Q: What surface of the target does this binder cover?

A: The target is a PIN domain nuclease from Treponema, and the binder, an antibody Fv, covers a mostly helical face and its adjoining loops. All structures and binding changes here are computed predictions, not measurements.

Q: Here is the target sequence: MVYADTNILIRFIVKDNMEMALAAKSAILSGEMFVSTEVFAEVTYVLHKVYGIERGRISQILSLLLDLVATNDSDVMRHAFSYYAQTKLDFVDCILAAQHTVNGVEIISFDKRLTNFIHRMDS

And the starting heavy chain (HC) and light chain (LC): VH: EVQLVESGGGLVQPGRSLRLSCTASGFTNFKAKMSWVRQAPGKGLEWVAEIQRKKNNYHTEYAESVKGRFTISRDDSKSIVYLQMNSLRTEDTALYYCTRLTLSDSDSPSLLDLLKEVWGKGTTVTVSS VL: DIQMTQSPSSVSASVGDRVTITCRASQSVLQYLNWYQQKPGKAPKLLIYAATVLLSGVPSRFSGSGSGTDFTLTISSLQPEDFASYFCQQKQSYPKTFGGGTKVEME

A model of the two together, with the target as the first chain:
Amino acid sequence: MVYADTNILIRFIVKDNMEMALAAKSAILSGEMFVSTEVFAEVTYVLHKVYGIERGRISQILSLLLDLVATNDSDVMRHAFSYYAQTKLDFVDCILAAQHTVNGVEIISFDKRLTNFIHRMDS
Amino acid sequence: EVQLVESGGGLVQPGRSLRLSCTASGFTNFKAKMSWVRQAPGKGLEWVAEIQRKKNNYHTEYAESVKGRFTISRDDSKSIVYLQMNSLRTEDTALYYCTRLTLSDSDSPSLLDLLKEVWGKGTTVTVSS
Amino acid sequence: DIQMTQSPSSVSASVGDRVTITCRASQSVLQYLNWYQQKPGKAPKLLIYAATVLLSGVPSRFSGSGSGTDFTLTISSLQPEDFASYFCQQKQSYPKTFGGGTKVEME
């Protein structure tokens, strides 16, 4: 099993270095790659803030990766990417909302945007 | 070039068993999750079973219509996925496909443009008296 | 199990027509809905991934929309090669059920 760092995924997605992009593609196709929740969150941030990629497109790109790589909890991640595309919440808040939806856990937050979103889903 | 080839279909009587094989070739590494989908003559598509890769403990899932009768398994050393079909019924008569995702060799700059889903040509199972 | 209700079951259309096919899920599948085209004697071909993403080589006259429970595949101007059967499949939850299919045939 190979744990991916943020940079290898960015090179693969952005393809600004072909040698690195090809190496990343090979690792993904091996079926050996693991991407942690933390790395997905960092990739999401970098794609949005550094590369200016729209949230909906980031959701599409990273949802495809969920079909190709392993992660901690793919169902939570699938929900989080859906919420990221539909809202203005930062990605960590999308993960919290996804944990609530998927695992039924209570979320404690001072962020009214997050708590309001969760309340609307529960209605 | 990537390819999936199904085999092991045939004519069998109800209550008998068959084992289908899906042989993968041309993939850099055959460790992706794999699925079986079937299509009865003149009918729609039905998802049958899926097996995860080794690091997911080869986790399996089944359609309710085949649970308890069919078993999906894989041998990564031979690049083969199997579907053991026991207690066959006439309603199991179908063309059986195997399928998986991969990425094409395209020079496209976008990951989404590289997505490819590979299907075999299928193998026919006929369950008839 | 998530039931996928696809409509219509068939449509007769002419070249140049706009064709709209719908899928409704019995519960939310988020964006995780694929569309397939199948021609007689051939394996299905993936057209649209995750509700809206057109695969490489798929003509731009195809488009997908929707999320949650209601999804639409649109062919903006039907071409002779588009006469085929079309299926949706949800990939959110096991079992990864297909819709019943829509046959698009020449009027």
């Amino acid at each position: 099993m190979v744990y991916a760092d943020t940079n290898i995924l960015i090179r693969f997605i952005v393809k600004d270095n072909m040698e690195m992009a090809l190496a990343a593609k090979s690792a993904i196709l091996s079926g050996e790659m693991f991407v942690s929740t933390e790395v997905f969150a960092e990739v999401t941030y970098v794609l949005h803030k550094v590369y200016g990629i729209e949230r909906g497109r980031i959701s599409q790109i990273l949802s495809l990766l969920l079909d190709l790589v392993a992660t901690n909890d793919s169902d939570v991640m699938r929900h989080a990417f859906s919420y990221y595309a539909q809202t203005k919440l930062d990605f960590v808040d999308c993960i919290l909302a996804a944990q609530h939806t998927v695992n039924g856990v209570e979320i404690i937050s001072f962020d009214k945007r997050l708590t309001n979103f969760i309340h609307r889903m529960d209605s | 070039e990537v390819q999936l080839v199904e085999s092991g279909g045939g004519l069998v009587q109800p209550g008998r068993s068959l084992r289908l094989s899906c042989t993968a070739s041309g993939f850099t590494n055959f460790k992706a999750k794999m699925s079986w989908v079937r299509q009865a003559p003149g009918k729609g598509l039905e998802w049958v079973a899926e097996i995860q890769r080794k690091k997911n403990n080869y986790h399996t899932e089944y359609a309710e219509s085949v649970k308890g009768r069919f078993t999906i398994s894989r041998d990564d050393s031979k690049s083969i996925v199997y579907l053991q079909m026991n207690s066959l019924r006439t309603e199991d008569t179908a063309l059986y496909y195997c399928t998986r995702l991969t990425l094409s060799d395209s020079d496209s700059p976008s990951l989404l443009d590289l997505l490819k889903e590979v299907w075999g040509k299928g193998t026919t199972v006929t369950v008839s008296s | 199990d998530i039931q996928m209700t696809q409509s219509p079951s068939s449509v007769s259309a002419s070249v140049g027509d706009r064709v709209t096919i719908t899928c409704r899920a019995s519960q939310s599948v988020l964006q995780y809905l694929n569309w397939y085209q199948q021609k007689p004697g051939k394996a299905p071909k993936l057209l649209i991934y995750a509700a809206t993403v057109l695969l490489s080589g798929v003509p731009s006259r195809f488009s997908g929309s929707g999320s949650g429970t209601d999804f639409t595949l649109t062919i903006s101007s039907l071409q002779p090669e588009d006469f085929a059967s079309y299926f949706c499949q949800q990939k959110q939850s096991y079992p990864k059920t297909f819709g019943g299919g829509t046959k698009v045939e020449m009027e």

With each chain numbered sequentially, not by an antibody scheme, where do they meet?

A: The leucines of CDR-H3 rest on a hydrophobic patch around target Phe12, Leu29, Leu64 and Leu68. CDR-H2 meets the loops near target Gly31 and Val69, while the LC lies by target Ser63 and Arg78. Each candidate is built on the template, meaning the best design so far, and compared with it.

Q: Give a verdict on HC leucine 101 to phenylalanine: tighter, looser or the same?

A: The same, by prediction, so the template stays. Either side chain at this CDR-H3 position lies against target Asp67. Elsewhere, HC Asn29 gains a hydrogen bond to the target Leu29 backbone, while LC bonds from Gln31 to target Ser63 and from Gln92 to target Asp75 disappear.

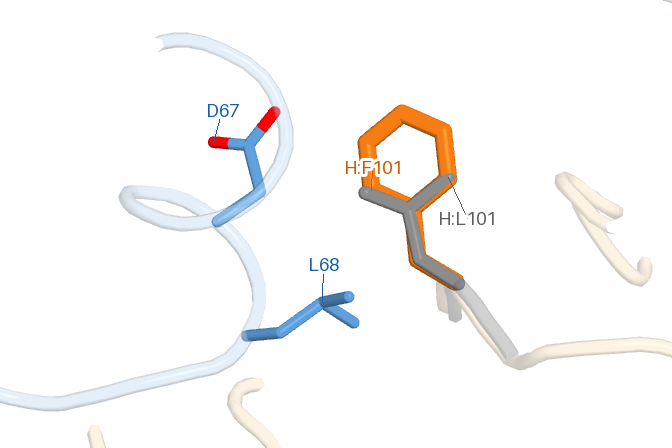
HC leucine 101 to phenylalanine beside target Asp67 and Leu68, with the old side chain gray, the new one orange and target residues blue. In every panel, a dashed line is a polar contact in that particular model; the text goes by what most predictions agree on, which may be fewer bonds.

Q: Does LC glutamine 92 to phenylalanine favour binding or disfavour it?

A: It is predicted to disfavour it and is dropped. The CDR-L3 glutamine hydrogen-bonds to target Asp75 and Arg78. The ring leans on target His79 instead, apparently a poor trade, and LC Gln31 loses its bond to target Ser63.

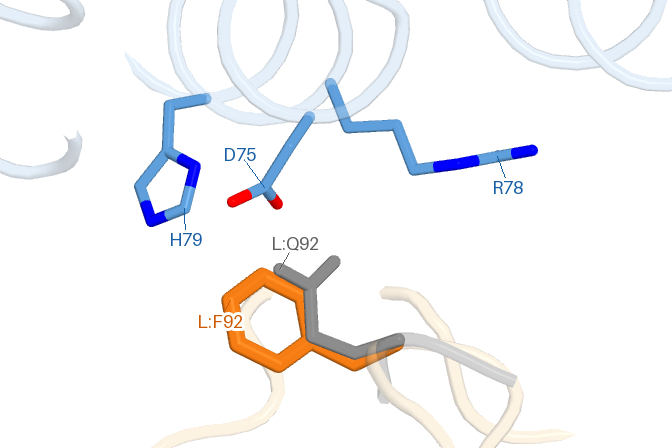
LC glutamine 92 to phenylalanine, with target Asp75, Arg78 and His79.

Q: Tell me whether HC threonine 28 to isoleucine, together with LC leucine 30 to isoleucine, gains or loses affinity.

A: It loses predicted affinity, so neither edit is kept. In CDR-H1, position 28 goes from no stable contact to grazing target Leu29. In CDR-L1, Ile30 keeps leucine's contact with target His79 but not Ser82. Hydrogen bonds from LC Gln31 to target Ser82 and LC Thr52 to target Gln60 also go. The lost contacts are on the LC, but neither edit is tested alone.

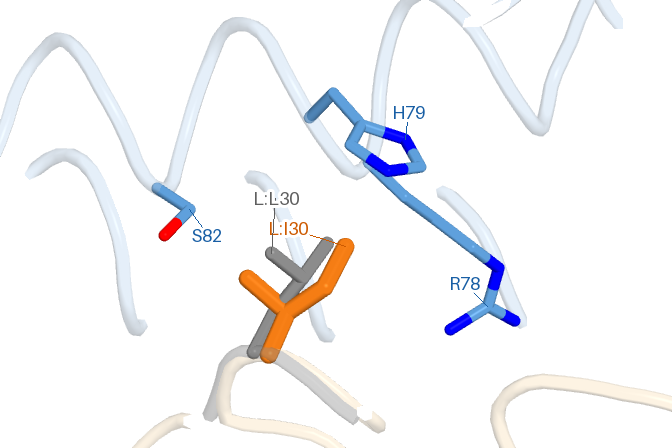
LC leucine 30 to isoleucine, with target Arg78, His79 and Ser82.

Q: I'm deciding whether to order LC leucine 30 to tyrosine. Does it bind better or worse than the template?

A: Far worse, as modelled, and leucine stays. The candidate has no reliable predicted pose, so its contacts cannot explain the drop. Tyrosine may be too bulky for the spot leucine occupies against target His79 and Ser82.

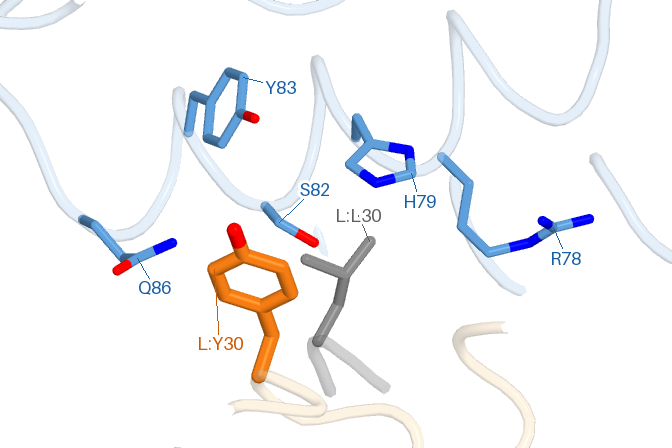
LC leucine 30 to tyrosine, with target Arg78, His79, Ser82, Tyr83 and Gln86.

Q: What is the verdict on LC glutamine 92 to leucine: tighter, looser or the same?

A: Tighter, by prediction, and this becomes the template. Leucine gives up the hydrogen bonds to target Asp75 and Arg78 and only brushes His79, while LC Gln31 loses its bond to target Ser63. These contacts don't explain the gain. Since phenylalanine fares worse, the site may prefer a nonpolar side chain of moderate size.

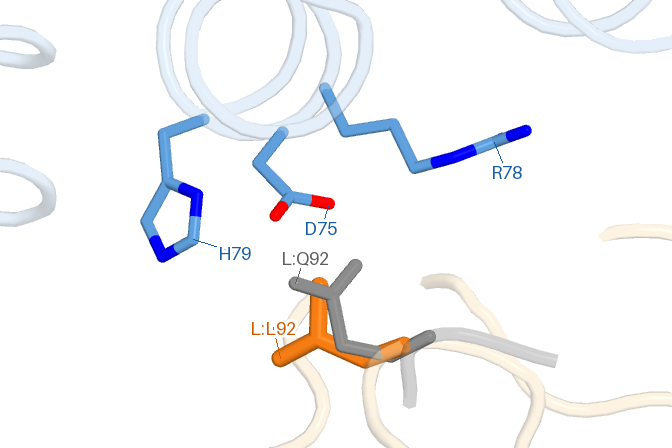
LC glutamine 92 to leucine, with target Asp75, Arg78 and His79.

Q: Is binding favoured or disfavoured by LC tyrosine 32 to glutamate?

A: Disfavoured, in the prediction, so tyrosine remains. This CDR-L1 ring lies against target Ser63 and Arg78, hydrogen-bonding to the serine and the arginine's backbone. Glutamate forms a salt bridge with Arg78 but loses those bonds, and neighbouring LC Gln31 loses its own to target Ser59 and Ser82. Contacts shift in CDR-H1 too. A charge pair seems unable to replace the network around the ring.

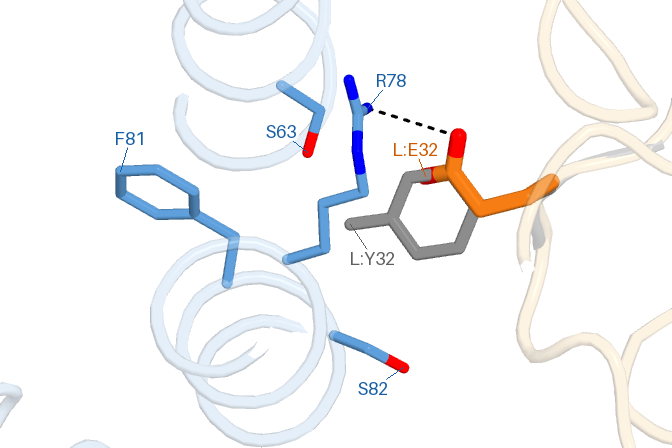
LC tyrosine 32 to glutamate, with target Ser63, Arg78, Phe81 and Ser82.

Q: Does the candidate with HC proline 109 to tyrosine gain or lose affinity?

A: Neither; predicted affinity is about level, and the template stands. The CDR-H3 proline skims target Ile13 and Lys15, whereas tyrosine settles against Lys15, Met18, Ala21 and Leu22. Covering more surface at this edge appears to add little.

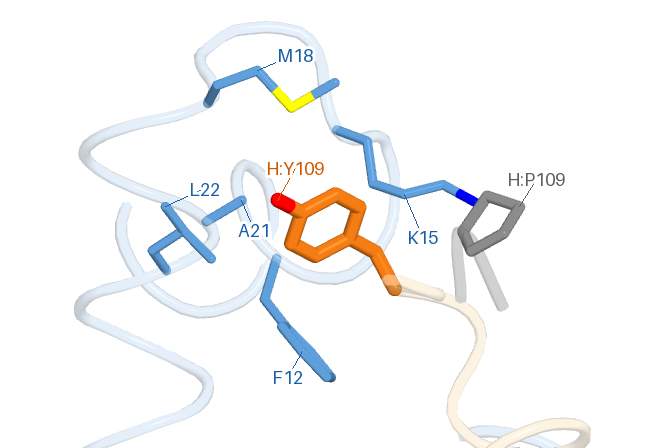
HC proline 109 to tyrosine, with target Lys15, Met18, Ala21 and Leu22.

Q: Suppose I order HC lysine 55 to alanine. Should I expect better or worse binding?

A: Far better, by prediction, and it becomes the template, carrying LC Leu92 along. The CDR-H2 lysine rests on target Met1. Alanine sits against target Glu32 and makes a backbone-to-backbone hydrogen bond with Gly31. HC Arg53 gains packing against target Gly31 and Leu68, and HC Asn56 against target Ala70, though HC Leu111 loses touch with target Leu65. Removing a long, charged side chain plausibly lets the whole loop seat more closely.

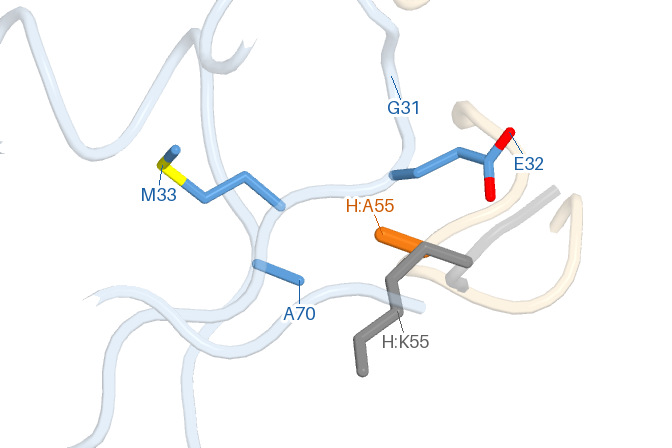
HC lysine 55 to alanine, the old binder laid onto the new pose, with target Gly31, Glu32, Met33 and Ala70.

Q: Give a verdict on HC aspartate 105 to glycine plus LC leucine 92 to phenylalanine: tighter, looser or the same?

A: Looser, as computed, and both are set aside. In CDR-H3, Asp105 only grazes target Lys25. Gly105 and HC Leu103 bond to that lysine through their backbones, while HC Ser104 stops doing so. LC Leu92 contacts target Arg78 and His79 in this template, but phenylalanine keeps only His79. Its earlier showing makes the ring a suspect, though the glycine may contribute.

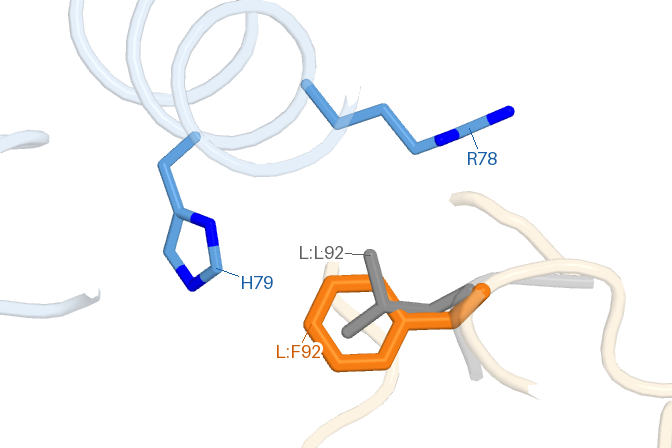
LC leucine 92 to phenylalanine, with target Arg78 and His79.

Q: Does HC lysine 54 to arginine favour binding or disfavour it?

A: Neither, the prediction suggests, so lysine stays. This CDR-H2 residue goes from light contact with target Gly31 and Glu32 to packing and a salt bridge with Glu32. The cost of stripping water from the charges may cancel their attraction.

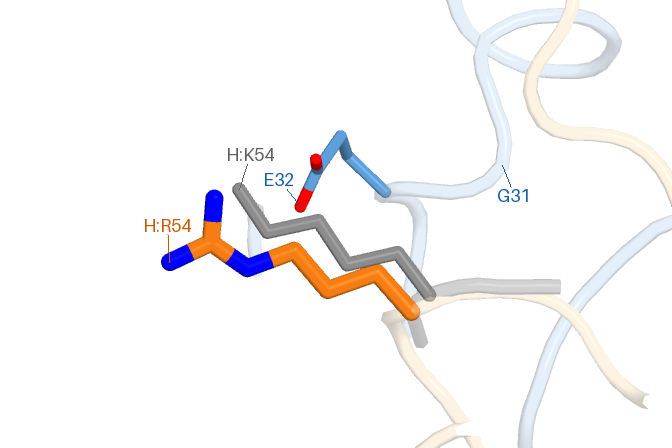
HC lysine 54 to arginine, with target Gly31 and Glu32.

Q: Tell me whether HC lysine 31 to threonine gains or loses affinity.

A: Neither; expected affinity is about unchanged, and the edit is not kept. The CDR-H1 lysine lies against target Ser30, while threonine hydrogen-bonds to that residue's backbone. HC Leu112 also picks up target Arg57. The lysine's charge seems dispensable.

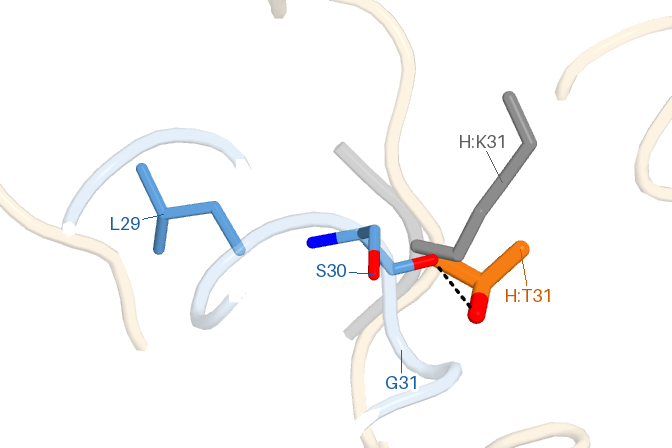
HC lysine 31 to threonine, with target Leu29, Ser30 and Gly31.

Q: I'm considering HC leucine 103 to isoleucine with HC leucine 112 to valine. Does that bind better or worse than the template?

A: Worse; predicted binding drops, and both CDR-H3 leucines stay. Ile103 keeps target Lys25, Leu29 and Leu68 but misses Phe12. Where Leu112 nestles against target Gln60, Ile61 and Leu64, valine merely skims Arg57 and Leu64. Hydrogen bonds from HC Ser108 to target Lys15 and LC Thr52 to target Gln60 vanish, although HC Leu111 regains target Leu65. These beta-branched replacements probably lack leucine's reach, but their effects can't be separated.

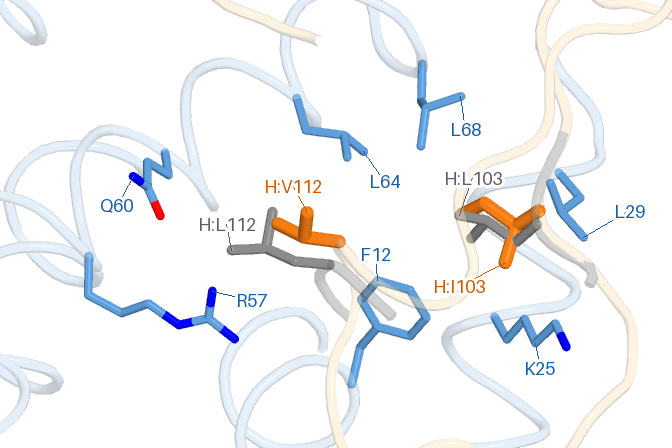
HC leucine 103 to isoleucine and leucine 112 to valine, with target Phe12, Leu29, Gln60, Leu64 and Leu68.

Q: And HC asparagine 56 to proline: tighter, looser or the same?

A: About the same, as modelled, leaving the template alone. The CDR-H2 asparagine rests on target Ala70, while proline only brushes Met1 and Ala70. HC Arg53 loses its hydrogen bond to the target Leu68 backbone, which suggests that bond is not essential.

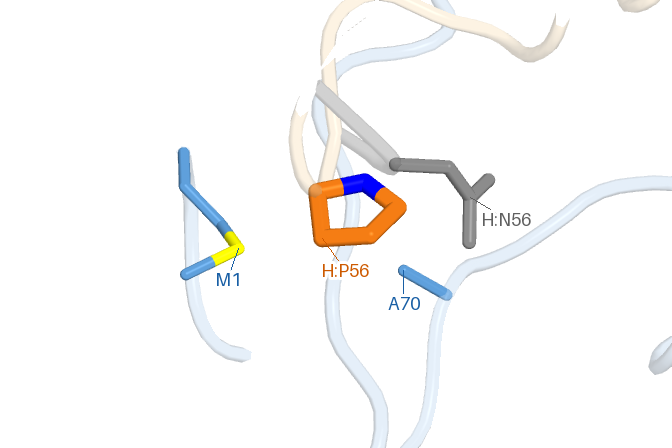
HC asparagine 56 to proline, with target Met1 and Ala70.

Q: Do HC lysine 31 to glycine and HC alanine 32 to glutamine together favour binding or disfavour it?

A: They are predicted to favour it, and both join the template. In CDR-H1, glycine trades lysine's packing against target Ser30 for light contact along Leu29 to Gly31. HC Ala32 has no lasting contact, but glutamine lies against target Leu29 and Leu68 and hydrogen-bonds to the backbones of Ile28 and Leu68. HC Lys54 gains a backbone bond with target Gly31, while HC Arg53 loses its bond to target Leu68. Glutamine may supply reach and glycine flexibility, but the gain belongs to the pair.

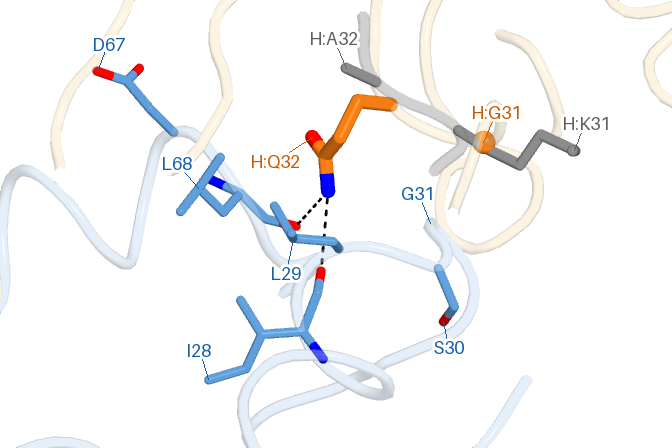
HC lysine 31 to glycine and alanine 32 to glutamine, with target Ile28, Leu29, Ser30, Gly31 and Leu68.

Q: Which candidate ranks best overall?

A: The one carrying HC Gly31, Gln32 and Ala55 with LC Leu92. It is predicted to bind far better than the start, with a confidently modelled interface.

Its sequence is: VH: EVQLVESGGGLVQPGRSLRLSCTASGFTNFGQKMSWVRQAPGKGLEWVAEIQRKANNYHTEYAESVKGRFTISRDDSKSIVYLQMNSLRTEDTALYYCTRLTLSDSDSPSLLDLLKEVWGKGTTVTVSS VL: DIQMTQSPSSVSASVGDRVTITCRASQSVLQYLNWYQQKPGKAPKLLIYAATVLLSGVPSRFSGSGSGTDFTLTISSLQPEDFASYFCQQKLSYPKTFGGGTKVEME

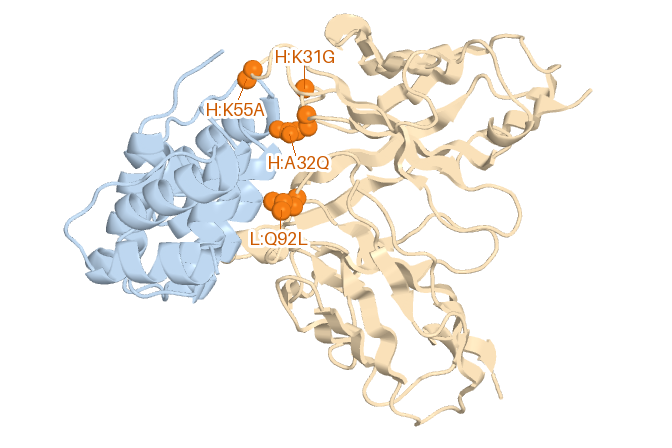
The whole final complex, with the target pale blue, the binder pale orange and side chains that differ from the start as orange spheres.

Q: So what does this target want from a binder?

A: The predictions favour leucines at HC 103 and 112, which cover the hydrophobic patch alongside HC Leu111 and Leu115. Near the target's Gly31 loop, they favour a small alanine at HC 55, and glycine at HC 31 paired with a glutamine at HC 32 that reaches the target backbone. On the LC, they favour Tyr32 against target Ser63 and Arg78, and leucines at 30 and 92 beside target His79. HC Lys33 and LC Tyr49 engage target Asp67, though no candidate tests them.

They argue against tyrosine at LC 30, phenylalanine at LC 92, glutamate at LC 32 and the paired edits that put beta-branched residues in place of interface leucines. An added salt bridge at HC 54 or a larger ring at HC 101 or 109 brings no predicted gain, so close fit and backbone hydrogen bonds appear to count for more than extra charge or bulk.